User: The target is the archaeal ParE toxin of the type II toxin-antitoxin system parDE.

Target sequence: MKVEFGTKALKFLSKLEKDDKERVFKRIKELGEDPFPLNVKKLKYERDVYRIRVGDFRVLYNVIREDEAVLIFRVDKRSRVYRR

Starting minibinder: NKEEEREREKSISTLKLILGLYDGPKKSYPDGEVEFNALAAKVRAAIADAPNVTKALAEKYHNETLDIYEKYQKIKYPKSAARLAYYTNKKFQ

Predicted structure:
Amino acid sequence: MKVEFGTKALKFLSKLEKDDKERVFKRIKELGEDPFPLNVKKLKYERDVYRIRVGDFRVLYNVIREDEAVLIFRVDKRSRVYRR
Amino acid sequence: NKEEEREREKSISTLKLILGLYDGPKKSYPDGEVEFNALAAKVRAAIADAPNVTKALAEKYHNETLDIYEKYQKIKYPKSAARLAYYTNKKFQ
């Protein structure tokens, strides 16, 4: 599947430190190969919206099968208080 | 100093992120190929001149990338662009 980015997600990624940016981006590109990794969480009440964890970060995306696309619409930092 | 070198490394990593985006968008947005290729060439040149990379330069090319990406995404996949806009500001539990 192709991976598409929202502008806010891209802006957040650009502000990360080098190692975090590279790690998060690599995991995002892997979603193009498999949009449903074992630890994926489906968000309730949303059609085909999913979340993965990458270290201290959360990546939220929408899977659009008609376009064969994974839309990365948000990346944000999680804290230890919000691990789940 | 180390803070200046860290900022330069972050700026270079932003430029490399931009190049990673071009591999996907050229296939998805063929009408934008000339614009993507032209910007990618500038980004590669900036990376090759690493000691002169600044935060301002990286932000400039990143903003130019966002403009091209958004323009051709709206043209070719208007529904996907609308979904991205909707979810960008939506609150999640």
């Amino acid at each position: 599947m192709k991976v598409e980015f929202g502008t806010k997600a891209l802006k957040f990624l650009s502000k990360l430190e080098k190692d975090d940016k590279e790690r998060v981006f690599k995991r995002i590109k892997e979603l193009g190969e498999d949009p449903f990794p074992l630890n994926v969480k489906k968000l309730k009440y949303e059609r085909d919206v999913y979340r993965i964890r990458v270290g201290d970060f959360r990546v939220l995306y929408n899977v659009i099968r008609e376009d064969e696309a994974v839309l990365i619409f948000r990346v944000d930092k999680r804290s230890r208080v919000y691990r789940r | 100093n180390k803070e200046e070198e860290r900022e330069r490394e972050k700026s270079i990593s932003t430029l490399k992120l931009i190049l990673g985006l071009y591999d996907g968008p050229k296939k998805s947005y063929p009408d934008g190929e000339v614009e993507f290729n032209a910007l990618a060439a500038k980004v590669r040149a900036a990376i090759a001149d690493a000691p002169n990379v600044t935060k301002a330069l990286a932000e400039k090319y990143h903003n130019e990338t966002l403009d091209i990406y958004e323009k051709y995404q709206k043209i070719k996949y208007p529904k996907s662009a609308a979904r991205l806009a909707y979810y960008t500001n939506k609150k999640f539990q």

All structures here, and the binding outcomes drawn from them, are computed rather than measured.

In what direction, if any, would the binder replacement F92V move binding?

Model: Downward, by prediction. In the starting design, which remains the reference, loop residue F92 rests against target L43, E46, L60 and F73. Valine is probably too small to cover this mostly hydrophobic patch, and the mutant has no reliable bound pose.

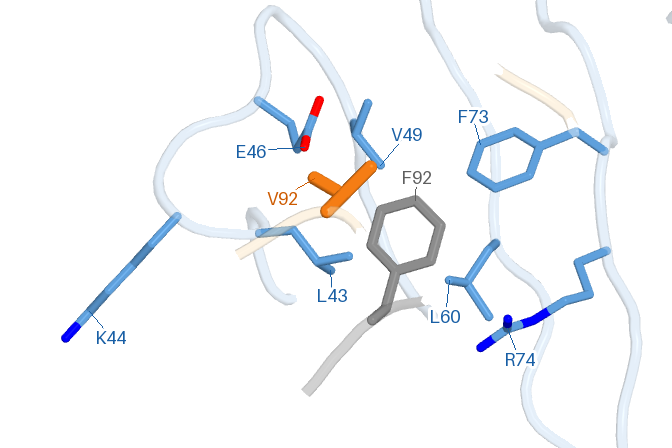
F92V is overlaid on the reference pose near target L43, L60 and F73, with the old side chain gray, the new orange and target residues blue. Only one of the repeated predictions is pictured each time, with dashes for its possible hydrogen bonds; some don't hold up in repeat predictions, and the text doesn't count them.

User: Sort H62Y with F92A: stronger binder, weaker binder or no change?

Model: A weaker binder is predicted. H62 in binder helix 3 touches target L10, K11 and S14, and the mutant cannot be placed with confidence. Losing the F92 ring may be enough, but neither replacement is isolated.

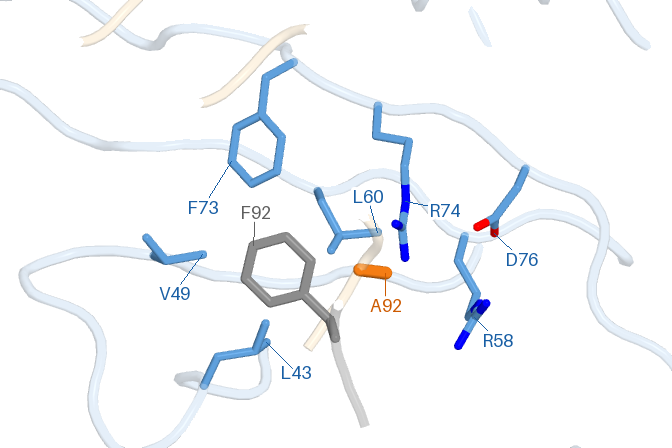
F92A is overlaid on the reference pose near target L43, L60 and F73.

User: Does N89H sacrifice binding strength?

Model: Yes, predicted strength falls. N89 in binder helix 4 hydrogen-bonds to target K8. Histidine may not reproduce that geometry, though its own contacts are uncertain.

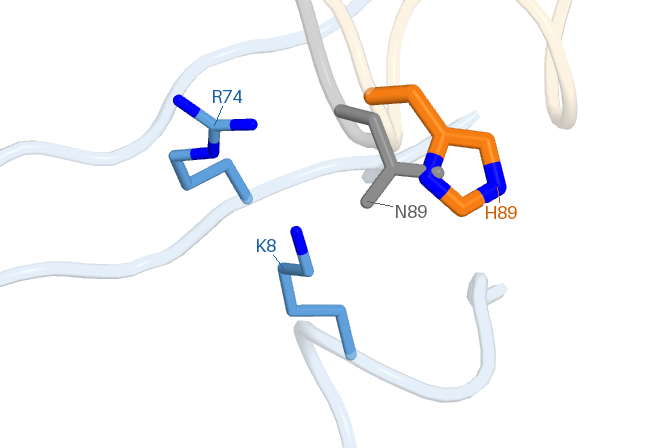
N89H is shown with target K8 and R74.

User: Does Y77F with Y87F reduce binding?

Model: No, predicted binding roughly holds, and the reference stays. Binder loop position 77 keeps target K2 but loses D67. In helix 4, position 87 trades its hydrogen bond to target E46 for packing, keeps V49 and F73, and adds N62 and a backbone hydrogen bond to R74. Binder K79 gains a salt bridge to target E66. The hydroxyls seem dispensable, or their loss is offset.

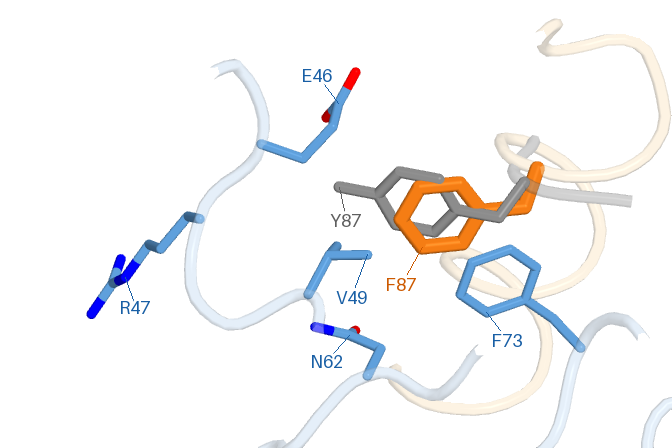
Y87F is shown with target E46, V49, N62 and F73.

User: Which way, if any, would Y87S move binding?

Model: Downward in the prediction, with no dependable pose. Serine keeps a hydroxyl but lacks the ring that lies against target V49 and F73. Given the phenylalanine mutant, the ring appears to matter more.

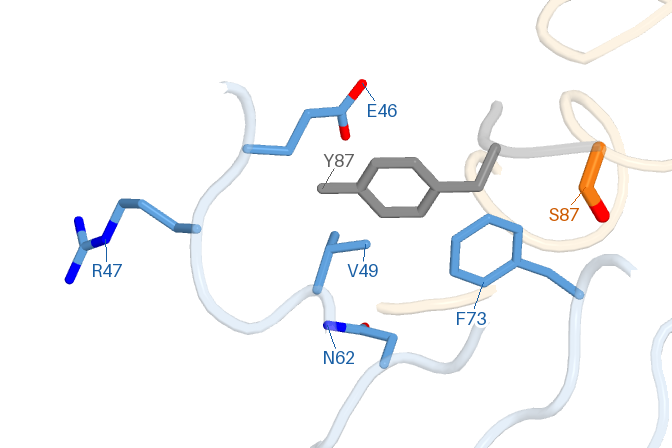
Y87S is shown with target E46, V49 and F73.

User: Is K91D stronger, weaker or unchanged?

Model: Weaker, as modelled. Binder loop residue K91 only grazes target R74, and the mutant's placement is uncertain, so the contacts do not explain this.

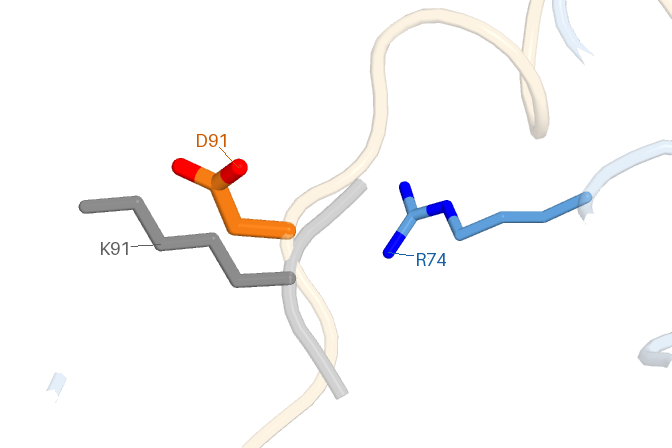
K91D is shown beside target R74.

User: Does Y87M with T88F cost binding strength?

Model: Yes, a loss is predicted. The binder gives up its ring against target V49 and F73, while a bulky residue replaces the threonine against target K8. No trustworthy pose emerges, and either replacement could be responsible.

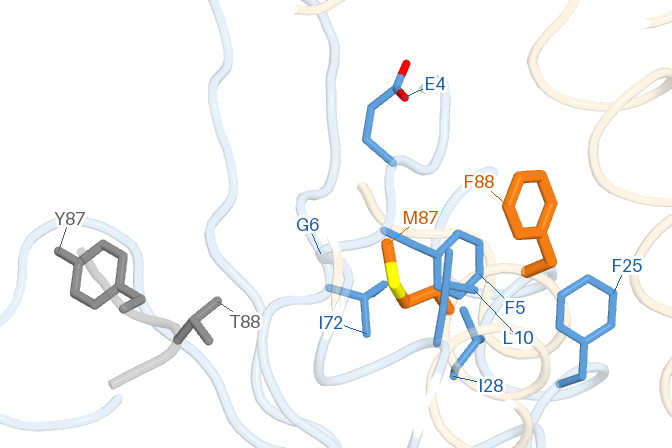
Y87M and T88F are overlaid on the reference pose, with target F5, G6 and I72 drawn.

User: Does R6M reduce binding?

Model: Yes, it reduces predicted binding. R6 in binder helix 1 forms a salt bridge with target E17, which neutral methionine cannot make. That may be the cause, though the mutant's pose is unresolved.

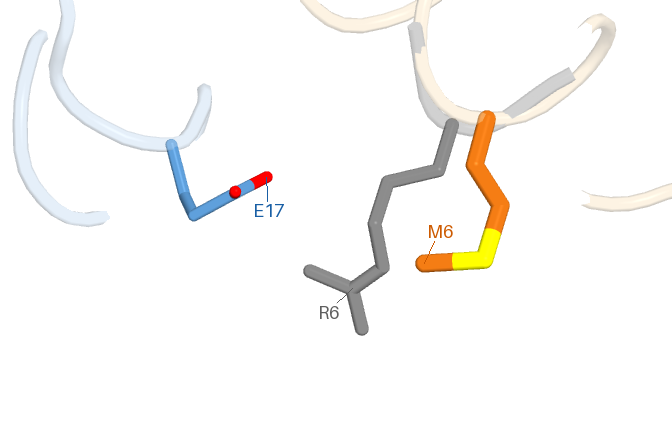
R6M is overlaid on the reference pose beside target E17.

User: In what direction, if any, would P25I move binding?

Model: Upward, by prediction, making this the new reference. Neither residue at this helix 1 position steadily touches the target, so removing proline may help by steadying the helix. Binder H62, E70 and R83 gain contacts with target S14, T7 and L71 respectively, while binder R6 and K10 lose some with target E17 and K21.

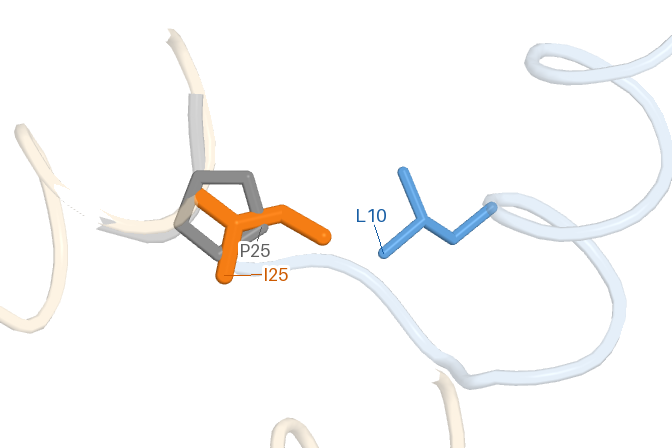
P25I is shown with target L10, the old binder overlaid on the new pose.

User: Sort L66I: stronger, weaker or no change?

Model: Stronger, as computed, and it is carried forward. In binder helix 3, isoleucine keeps leucine's contacts with target L10 and K11 and adds T7, suggesting that its branched shape fits better. Binder R6 also regains its salt bridge, although H62 loses contacts with target K11 and S14.

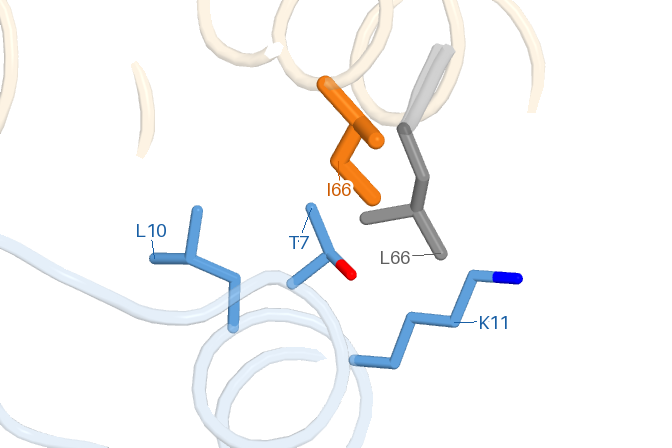
L66I is shown with target T7, L10 and K11.

User: Does L21V sacrifice binding strength?

Model: Yes, predicted strength drops. From binder helix 1, L21 reaches target F5, L10 and F25, whereas valine touches only F25. This hydrophobic patch seems to need the longer side chain.

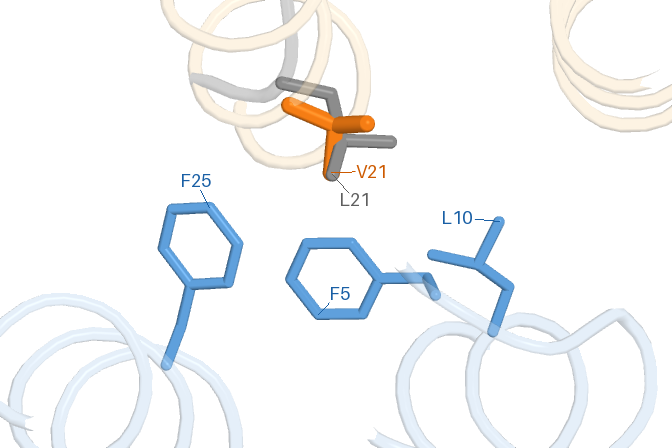
L21V is shown with target F5, L10 and F25.

User: Does Y29N reduce binding?

Model: Yes, a large reduction is predicted. Binder loop residue Y29 hydrogen-bonds to target E4, which asparagine hardly touches. Although polar, it is probably too short to make the bond.

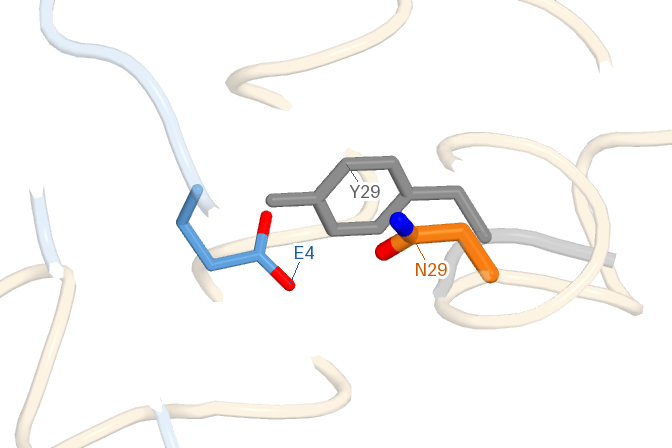
Y29N is shown beside target E4.

User: Which way, if any, would H62F move binding?

Model: Upward in the prediction, and it joins the reference. Phenylalanine gives up histidine's hydrogen bond to the target L10 backbone, but still lies against L10 and S14 and adds K11. Nonpolar packing seems to outweigh that bond.

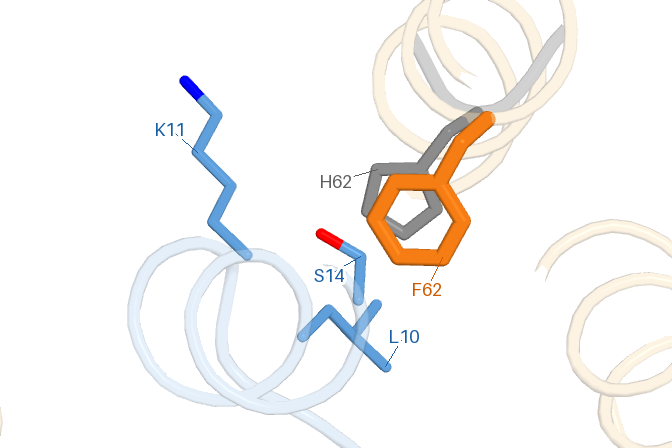
H62F is shown with target L10, K11 and S14.

User: Is F92D a stronger binder, a weaker one or unchanged?

Model: Weaker, by prediction. Aspartate forms a salt bridge with target R58 but loses the ring's contacts with L43, E46, V49, L60, F73 and R74. An ion pair apparently cannot repay so much lost packing.

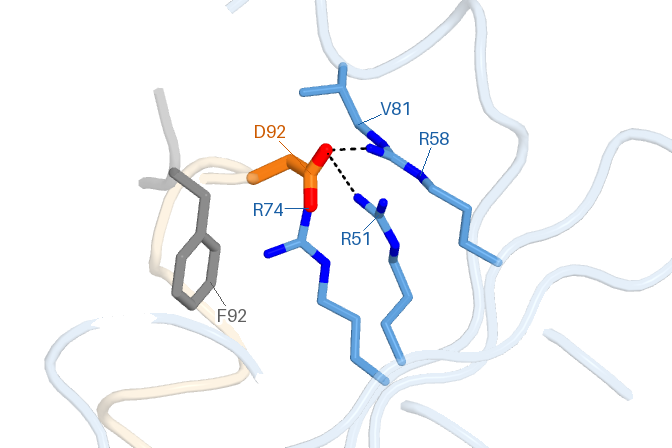
F92D is shown near target R58 and R74, the old binder overlaid on the new pose.

User: Does S28F cost binding strength?

Model: Yes, modelled strength declines. S28 in binder helix 1 only brushes target K2 and E4, while phenylalanine settles against K2. Elsewhere, binder R83 comes close to target R47, so charge repulsion may contribute.

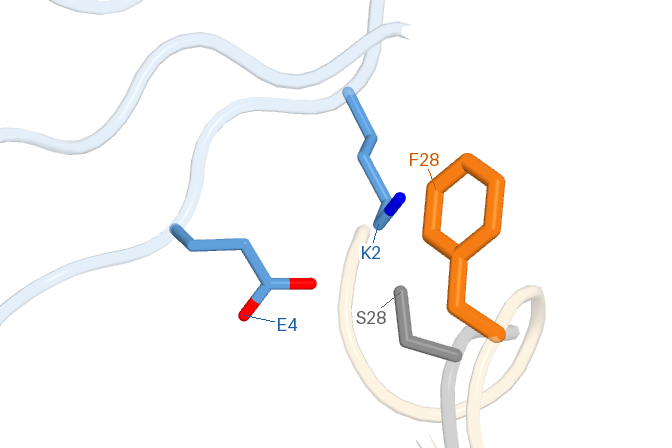
S28F is shown with target K2 and E4.

User: Does F62E with L84Y reduce binding?

Model: Yes, predicted binding falls sharply. Binder E62 hydrogen-bonds to target S14 but loses L10 and K11. In binder helix 4, Y84 bonds to the target backbone at T7 and K8 but loses leucine's contacts with F5 and F73. Both trade hydrophobic packing for polar bonds, and either could drive the loss.

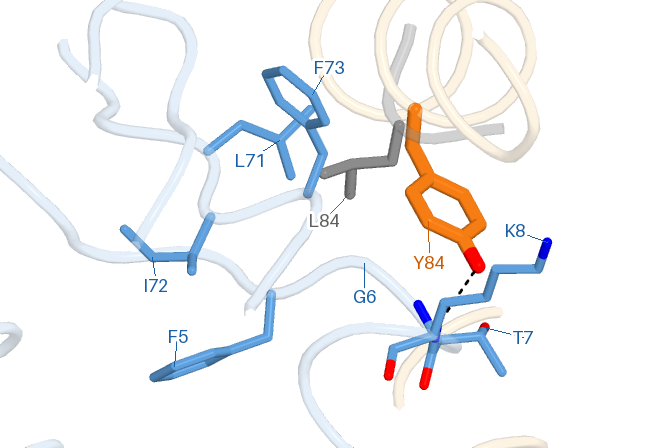
L84Y is shown with target F5, T7, K8 and F73.

User: In what direction, if any, would S80I with T88D move binding?

Model: Steeply upward, as predicted, and both enter the reference. In binder helix 4, I80 keeps serine's contact with target L71 and adds E4. D88 exchanges threonine's packing against target K8 and backbone hydrogen bond to R74 for a backbone bond to K8. Binder F92 gains one to target R58. Extra packing and a negative charge near lysine may each help, but their effects cannot be separated.

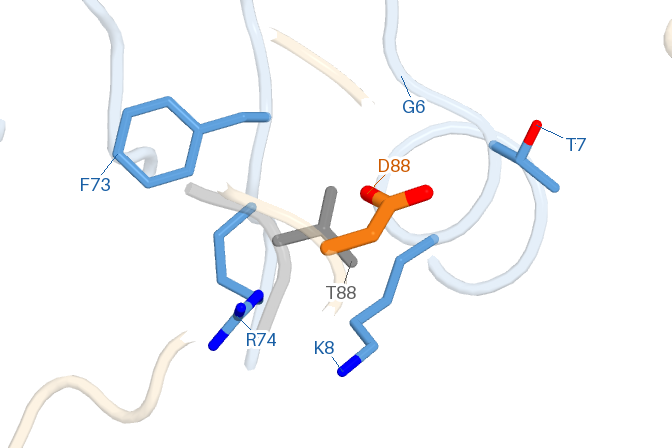
T88D is shown with target K8 and R74.

User: Sort I80E with D88W: stronger, weaker or no change?

Model: Far weaker, by prediction, with no credible pose. Glutamate puts a negative charge where isoleucine meets target E4 and L71, and tryptophan puts bulk beside target K8. Repulsion, crowding or both could be responsible.

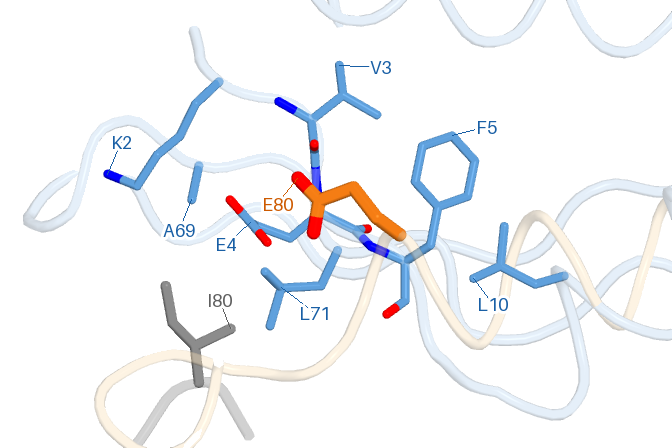
I80E is overlaid on the reference pose near target E4 and L71.

User: Does K10W with T65F sacrifice binding strength?

Model: No, predicted strength improves, and both are kept. In binder helix 1, K10 contacts target K15 and K21 and forms a salt bridge with E17. W10 instead hydrogen-bonds to the target backbone at S14 and L16, while binder T14 loses its bond to S14. Position 65 in helix 3 has no stable target contact before or after, but could act through the fold, so neither replacement gets sole credit.

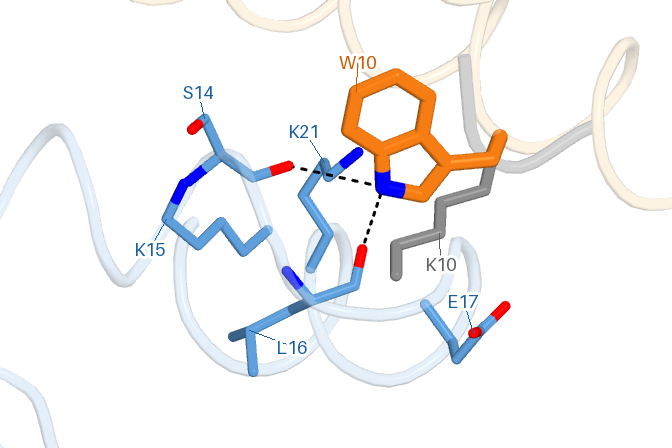
K10W is shown with target S14, L16 and E17.

User: Which design ranks best overall?

Model: The one carrying K10W, P25I, H62F, T65F, L66I, S80I and T88D. It is predicted to bind far better than the start, with a confidently modelled interface.

Its sequence: NKEEEREREWSISTLKLILGLYDGIKKSYPDGEVEFNALAAKVRAAIADAPNVTKALAEKYFNEFIDIYEKYQKIKYPKIAARLAYYDNKKFQ

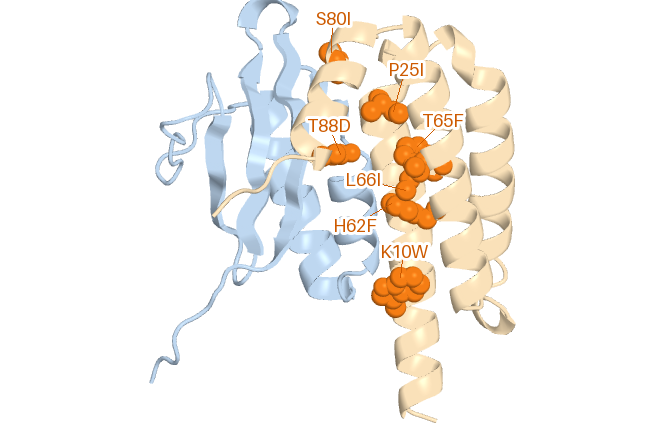
The whole complex shows the target in pale blue and the binder in pale orange, with side chains that differ from the start as orange spheres.

User: What does this target want from a binder?

Model: The predictions favor hydrophobic cover on two patches. Binder L17, L21, F62 and I66 cover the area around target F5, L10, L13 and F25. Binder I80, L84, Y87 and F92 cover the area around target L43, V49, L60, L71 and F73, with rings preferred at 87 and 92.

They also favor a long hydrogen-bond donor at binder position 29 for target E4, isoleucine over proline at 25, and the pairs I80 with D88 and W10 with F65. They argue against shrinking binder positions 21, 29, 87 or 92, adding bulk at 28, and the replacements R6M, N89H and K91D. Acids at binder packing positions 62, 80 and 92 and large aromatics at 88 also fare poorly, though among these only F92D is seen on its own.